The target was a Cro/Cl family transcriptional regulator from Burkholderiales.

Target sequence: MKKSEAINILGGNISAAAKAIGVSYQAVAKWPDPLSPRIVDRVIAAQARMMRSSRRKPTLKEPTHA

Starting nanobody (VHH), numbered sequentially: EVQLVESGGGLVQAGGSLRLSCAASGFTISSHIMGWYRQAPGKQRVVVASIVFGGYTEYSNSVKGRFTISRDNAKNTVYLQMNSLKPEDTAVYYCAKEIYKLDDGRVVSQTWWGQGTQVTVSS

Co-folded model of the target and the binder:
Amino acid sequence: MKKSEAINILGGNISAAAKAIGVSYQAVAKWPDPLSPRIVDRVIAAQARMMRSSRRKPTLKEPTHA
Amino acid sequence: EVQLVESGGGLVQAGGSLRLSCAASGFTISSHIMGWYRQAPGKQRVVVASIVFGGYTEYSNSVKGRFTISRDNAKNTVYLQMNSLKPEDTAVYYCAKEIYKLDDGRVVSQTWWGQGTQVTVSS
């Protein structure tokens, strides 16, 4: 995974990506390109966590309106 | 422009199988969360299956063990293999591209939808 792709998914800038992952701005700024496997796992976990939070597990979860 | 085109829906008897396809254009599916949703008549649209980049998958409890989400990155296409179909699976099935980000400490999602494909399971 390219560093730029991960940053775009996480919010489009280093500051937003850092908040989404729960690390410092400088930690994201120092990410290698391409990302190490350990960093990719953190990005995946963050996306999965945000997906679950947004969806709520009960059947009351509503989709985004068209 | 993001486009999602579903296909493979139809009428099938209970216990049967269908494979849905979602051809994506305007973005690379391997870099995004892709999902299948369904909407039964008079019901809200609900998530059925999701695939996160890196290949991590999640399923709703009602379809676990029966449905499989997959993708072919070379074809930019997402699939839903549906086995052991039940009448309760009757719905319009939608392919979705999803982005999740923080906005003021809150999770915000943005979703792009296809037009849907009808699946009807008769007894």

However plausible, the structures and binding effects described here were computed, not measured.

The first variant carried Leu102→Phe in the binder's CDR3. The starting design had no reliably modelled pose, so the leucine had no assignable contacts. Predicted affinity was essentially unchanged, and the start remained the current lead. The larger aromatic side chain left the pose unresolved.

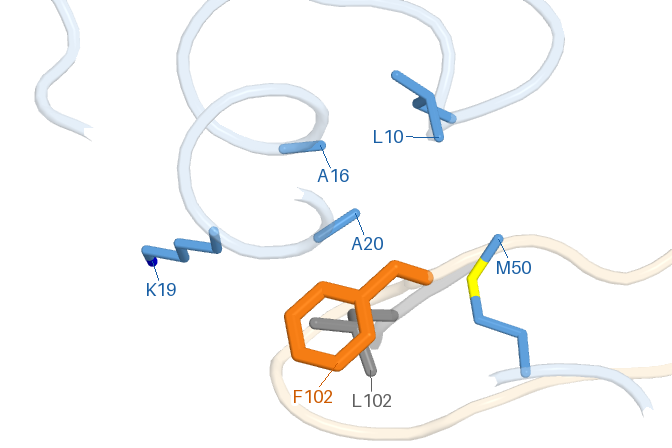
Leu102→Phe, with the old side chain in gray, the new one in orange, and target Leu10, Ala16, Lys19, Ala20 and Met50 in blue. In every panel, a dashed line is a polar contact in that particular model; the discussion ignores those that don't recur across predictions.

Phe53→Ile exchanged a CDR2 aromatic ring, also without defined partners, for a branched aliphatic group. The substitution was computed to be neutral and was not kept. The binder's placement stayed uncertain.

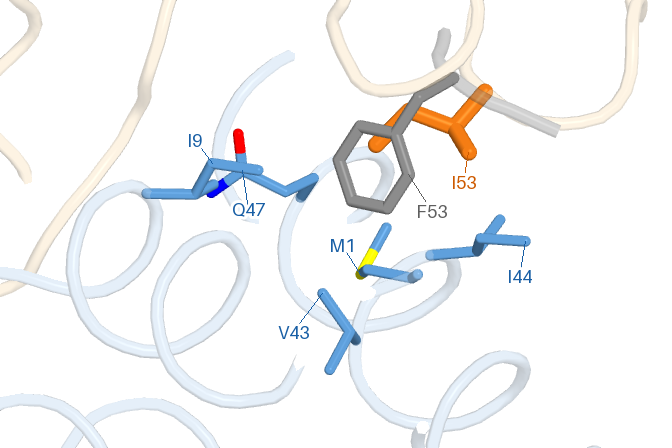
Phe53→Ile, with target Met1, Ile9, Val43, Ile44 and Gln47.

Ser31→Gln and Ile33→Lys in CDR1 were combined with Val52→Lys in CDR2, all at positions with undetermined contacts. Predicted affinity fell. No dependable pose emerged; replacing two hydrophobic residues with lysines may have removed useful nonpolar surface, but no single substitution could be blamed.

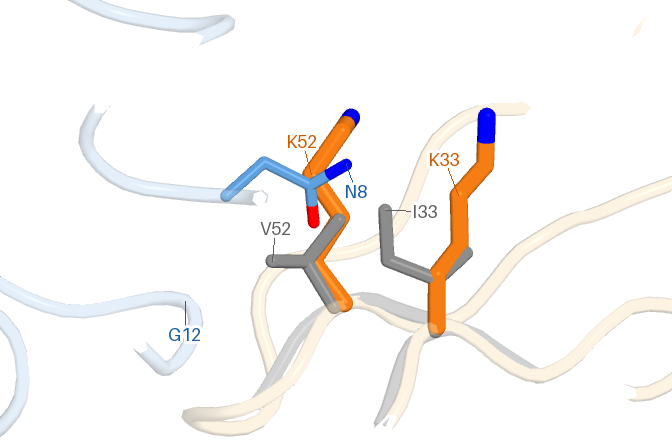
Val52→Lys and Ile33→Lys, with target Asn8 and Gly12 and the old binder superimposed on the new pose.

Val52→Ile added one carbon to a CDR2 side chain with no established partners. Predicted affinity held about level, and the current lead was retained. The isoleucine did settle against target Ala48 and Met51, a chemically suitable nonpolar patch, but these contacts brought no clear advantage.

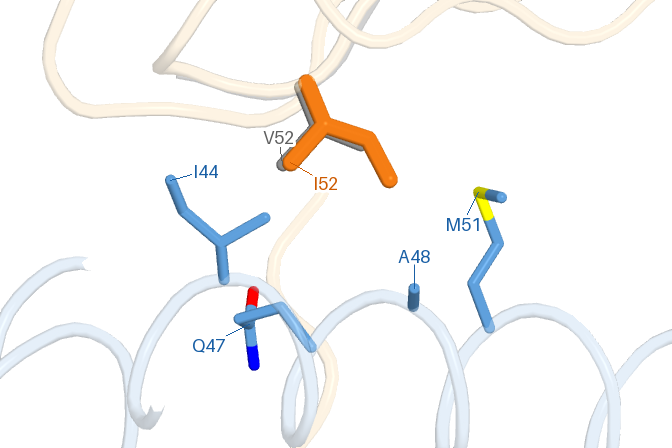
Val52→Ile, with target Ile44, Gln47, Ala48 and Met51.

Thr111→Ser removed a methyl group from a CDR3 residue whose contacts were unknown. The computed effect was negligible, so threonine stayed. The pose was again too uncertain to interpret.

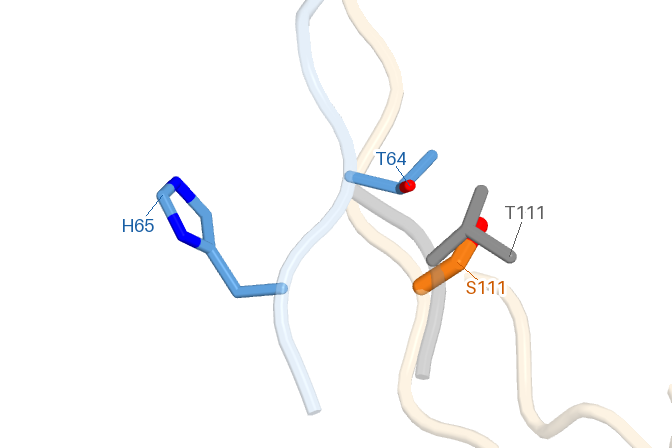
Thr111→Ser, with target Thr64 and His65.

Phe53→Ser in CDR2 was tested with Leu102→Glu and Ser109→Thr in CDR3; none of the original residues had assignable contacts. The combination was computed to be unfavorable. Losing two large hydrophobic side chains was a possible cause, although no reliable structure supported this inference.

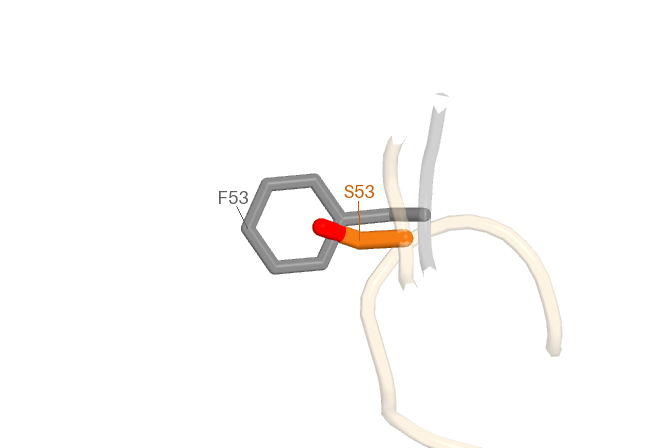
Phe53→Ser, with the old binder superimposed on the new pose and no target residue near enough to draw.

Gly55→Val added a side chain at a CDR2 position with no defined contacts. Predicted affinity rose sharply, and this variant became the current lead. The binder now adopted a well-defined pose, although Val55 only grazed target Ile44. So light a contact hardly explained the gain; replacing flexible glycine with a β-branched residue may have steadied the loop in a shape suited to the target.

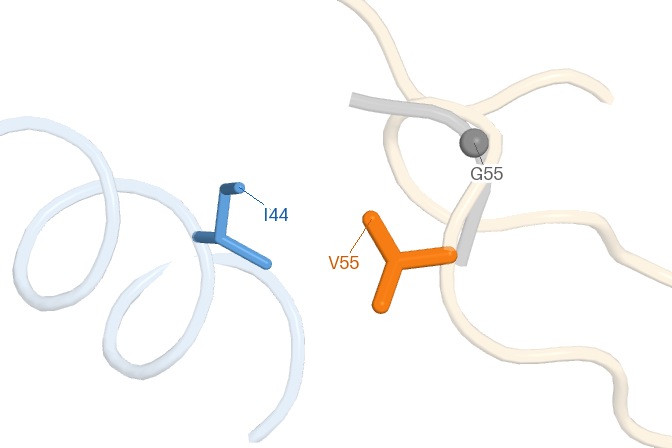
Gly55→Val, with target Ile44.

On the Val55 background, Glu58→Arg reversed the charge of a CDR2 residue that lay against target Arg52 and formed a salt bridge with it. The substitution was computed to be strongly unfavorable. The binder could no longer be placed reliably, probably because an attractive ion pair had given way to two positive charges.

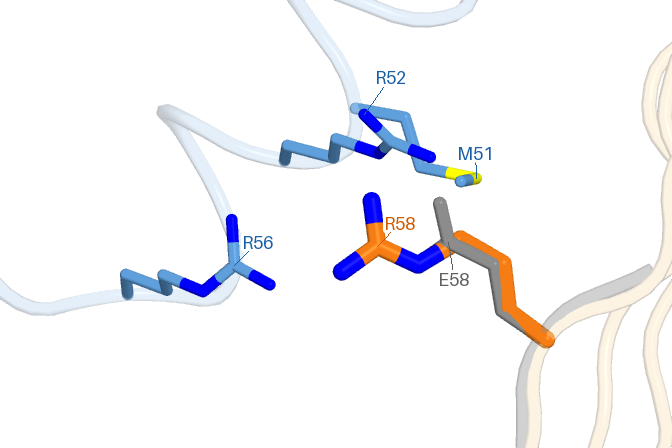
Glu58→Arg overlaid on the earlier design's pose, with target Met51, Arg52 and Arg56.

Glu98→Asp shortened the CDR3 side chain that formed a salt bridge with target Arg55. Predicted affinity fell steeply. The pose became uncertain even though the charge was preserved, suggesting that the carboxylate needed glutamate's extra methylene to reach its partner.

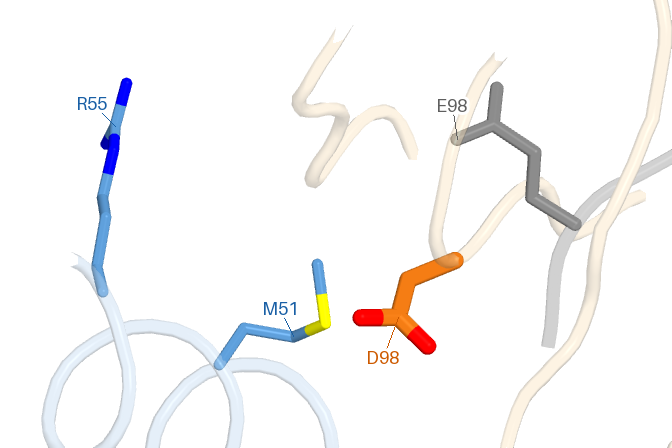
Glu98→Asp, with target Met51 and Arg55.

Phe53→Asn, Glu98→Arg and Tyr100→His were introduced together. In the current lead, Phe53 rested on target Met1, Val43, Ile44 and Gln47, and Glu98 paired with target Arg55. Tyr100, in CDR3, made a backbone hydrogen bond to target Gln47 and contacted Met50, Met51 and Ser54. The set was computed to be highly unfavorable, and no trustworthy pose remained. Charge repulsion at target Arg55 and reduced hydrophobic packing were both plausible causes, but could not be separated.

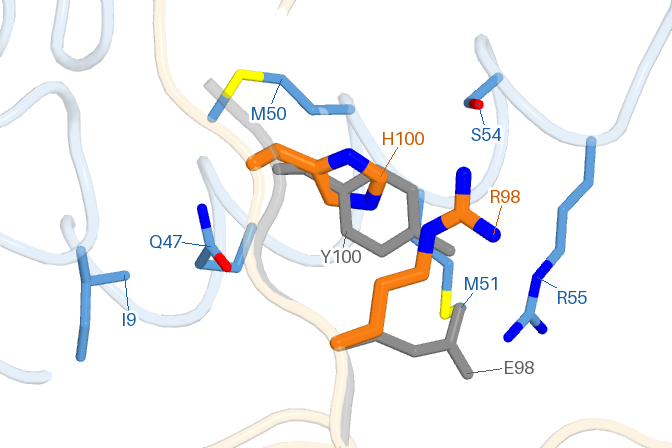
Tyr100→His and Glu98→Arg overlaid on the earlier design's pose, with target Ile9, Gln47, Met50, Met51, Ser54 and Arg55.

Glu58→Asp shortened the acidic residue that both packed and paired with target Arg52. Predicted affinity fell. Aspartate preserved the salt bridge but not the packing, suggesting that glutamate's length mattered alongside its charge. Elsewhere, binder Val55 and Tyr56 gained packing against target Ile44 and Ala48, respectively, while binder His32 lost target Ile9 and binder Phe53 lost target Val43.

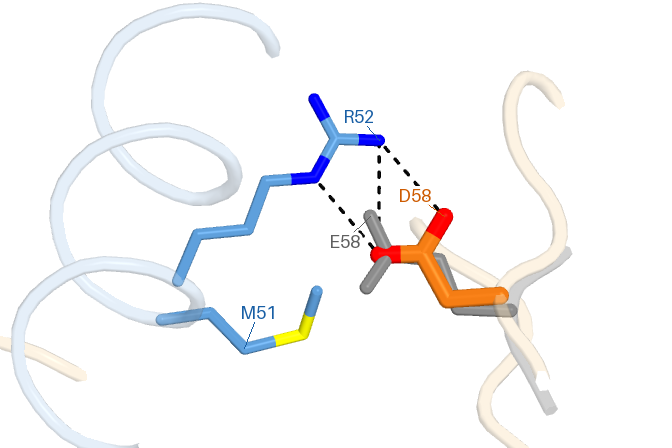
Glu58→Asp, with target Met51 and Arg52.

Another variant combined Ser31→Gly, Ile99→Leu and Tyr100→Gln. Ser31 had lightly brushed target Met1, Glu5 and Ile9, Ile99 had leaned on target Ile9, and Tyr100 had engaged target Gln47, Met50, Met51 and Ser54. Predicted affinity fell substantially, and the pose was no longer defined. Polar glutamine may have suited the methionines poorly, although a more flexible CDR1 or an altered shape at binder position 99 could also have contributed.

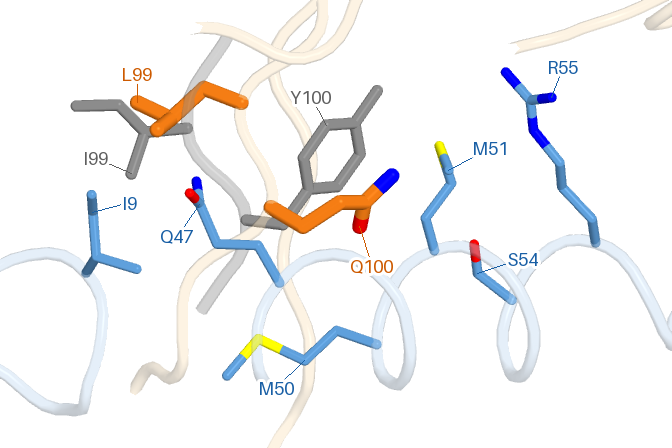
Tyr100→Gln and Ile99→Leu, with target Ile9, Gln47, Met50, Met51, Ser54 and Arg55.

Leu102→Trp enlarged a side chain that sat against target Lys19, Ala20 and Met50. This was computed to be unfavorable. In a shifted pose, tryptophan kept only Lys19 of those partners and formed a main-chain hydrogen bond with the backbone of target Leu10. Binder Tyr56 gained target Ala48, while binder His32 lost target Ile9. The indole was perhaps too bulky for the space that leucine had occupied.

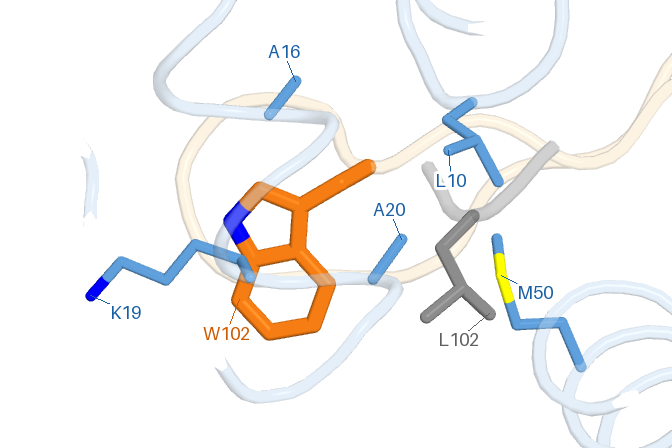
Leu102→Trp, with target Leu10, Ala16, Lys19, Ala20 and Met50.

His32→Ala truncated a CDR1 residue that touched target Ile9. Predicted affinity fell, leaving the Gly55→Val variant as the current lead. Alanine made no persistent target contact, and although binder Phe53 now reached Ile9, it apparently did not replace the histidine's contribution to packing or loop shape.

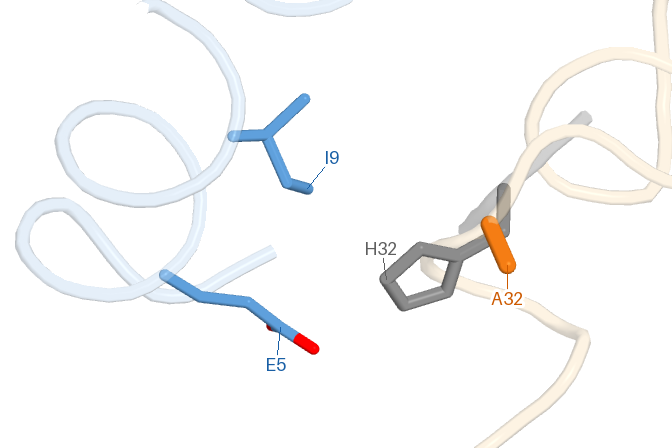
His32→Ala, with target Glu5 and Ile9.

Tyr100→Val replaced the aromatic residue that lay across target Met50, Met51 and Ser54 and made a backbone hydrogen bond to Gln47. The substitution was computed to be favorable and entered the current lead. Valine kept the hydrogen bond and both methionine contacts. The pose shifted, bringing binder Ser50 against target Met51 and letting binder Tyr56 touch target Ala48 and hydrogen-bond to Arg52. Binder His32, Ile33 and Phe53 lost contact with target Ile9, Gln47 and Val43, respectively. The smaller nonpolar residue may have allowed CDR2 to seat better.

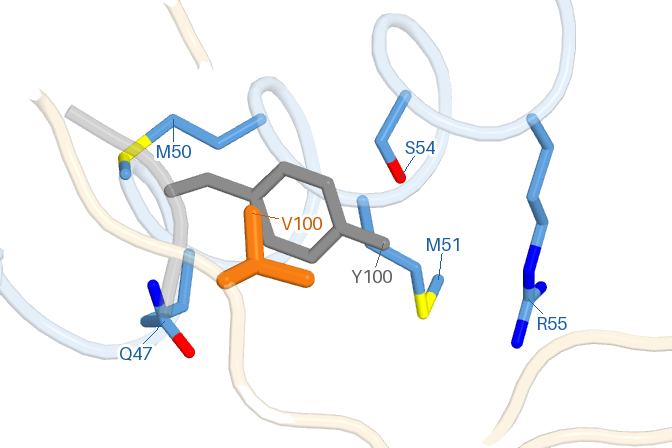
Tyr100→Val, with target Gln47, Met50, Met51, Ser54 and Arg55.

The reversion Val100→Tyr was combined with Lys101→Tyr and Asp103→Arg in CDR3. Val100 had engaged target Gln47, Met50 and Met51, Lys101 had touched target Ile9, and Asp103 had lacked a stable partner. Predicted affinity rose, and all three substitutions were kept. Tyr100 retained valine's contacts and regained target Ser54, Tyr101 covered target Asn8 and Ile9, and Arg103 hydrogen-bonded to both the backbone and side chain of target Asn8. Binder Ile33 recovered target Gln47, while binder Tyr56, Leu102 and Val107 lost their respective contacts with target Arg52, Met50 and Ser54. Since valine had outperformed tyrosine in isolation, the new interactions around Asn8 were the likelier source of the gain, although no substitution could be credited individually.

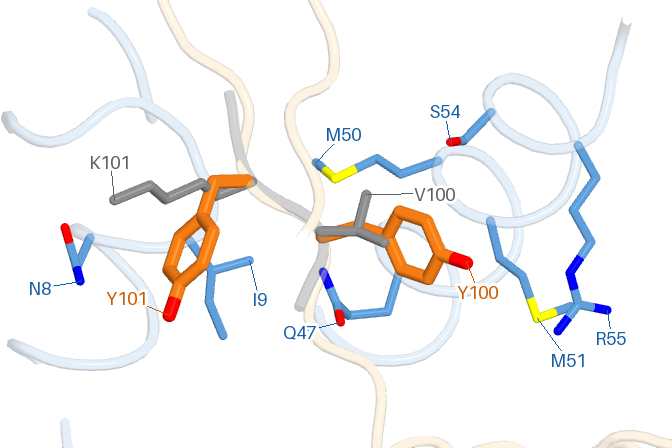
Val100→Tyr and Lys101→Tyr, with target Asn8, Ile9, Gln47, Met50, Met51, Ser54 and Arg55.

The best design overall differed from the start by Gly55→Val, Lys101→Tyr and Asp103→Arg. It had a confidently modelled interface and far higher predicted affinity.

Final sequence: EVQLVESGGGLVQAGGSLRLSCAASGFTISSHIMGWYRQAPGKQRVVVASIVFGVYTEYSNSVKGRFTISRDNAKNTVYLQMNSLKPEDTAVYYCAKEIYYLRDGRVVSQTWWGQGTQVTVSS

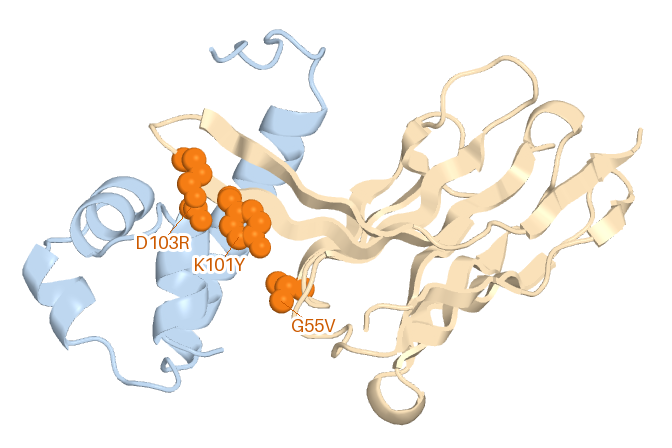
The final complex, with the target in pale blue, the binder in pale orange and the side chains that differ from the start as orange spheres.

Overall, the predictions favored nonpolar coverage of the target's helical Ile44–Met51 surface by binder Ile33, Val52, Phe53, Val55, Tyr56, Tyr100 and Val107. Valine in place of glycine at position 55 gave the only large gain, and position 100 accepted either valine or tyrosine. Glutamates at binder positions 58 and 98 were preferred opposite target Arg52 and Arg55. Around target Asn8–Gly11, the favored arrangement combined binder Tyr101 and Arg103 with Leu102, whose backbone hydrogen-bonded to those of target Ile9 and Gly11. The predictions disfavored shortening either glutamate, reversing the charge at position 58, enlarging Leu102 to tryptophan and trimming His32 to alanine, as well as combinations that put polar or charged residues at the hydrophobic positions.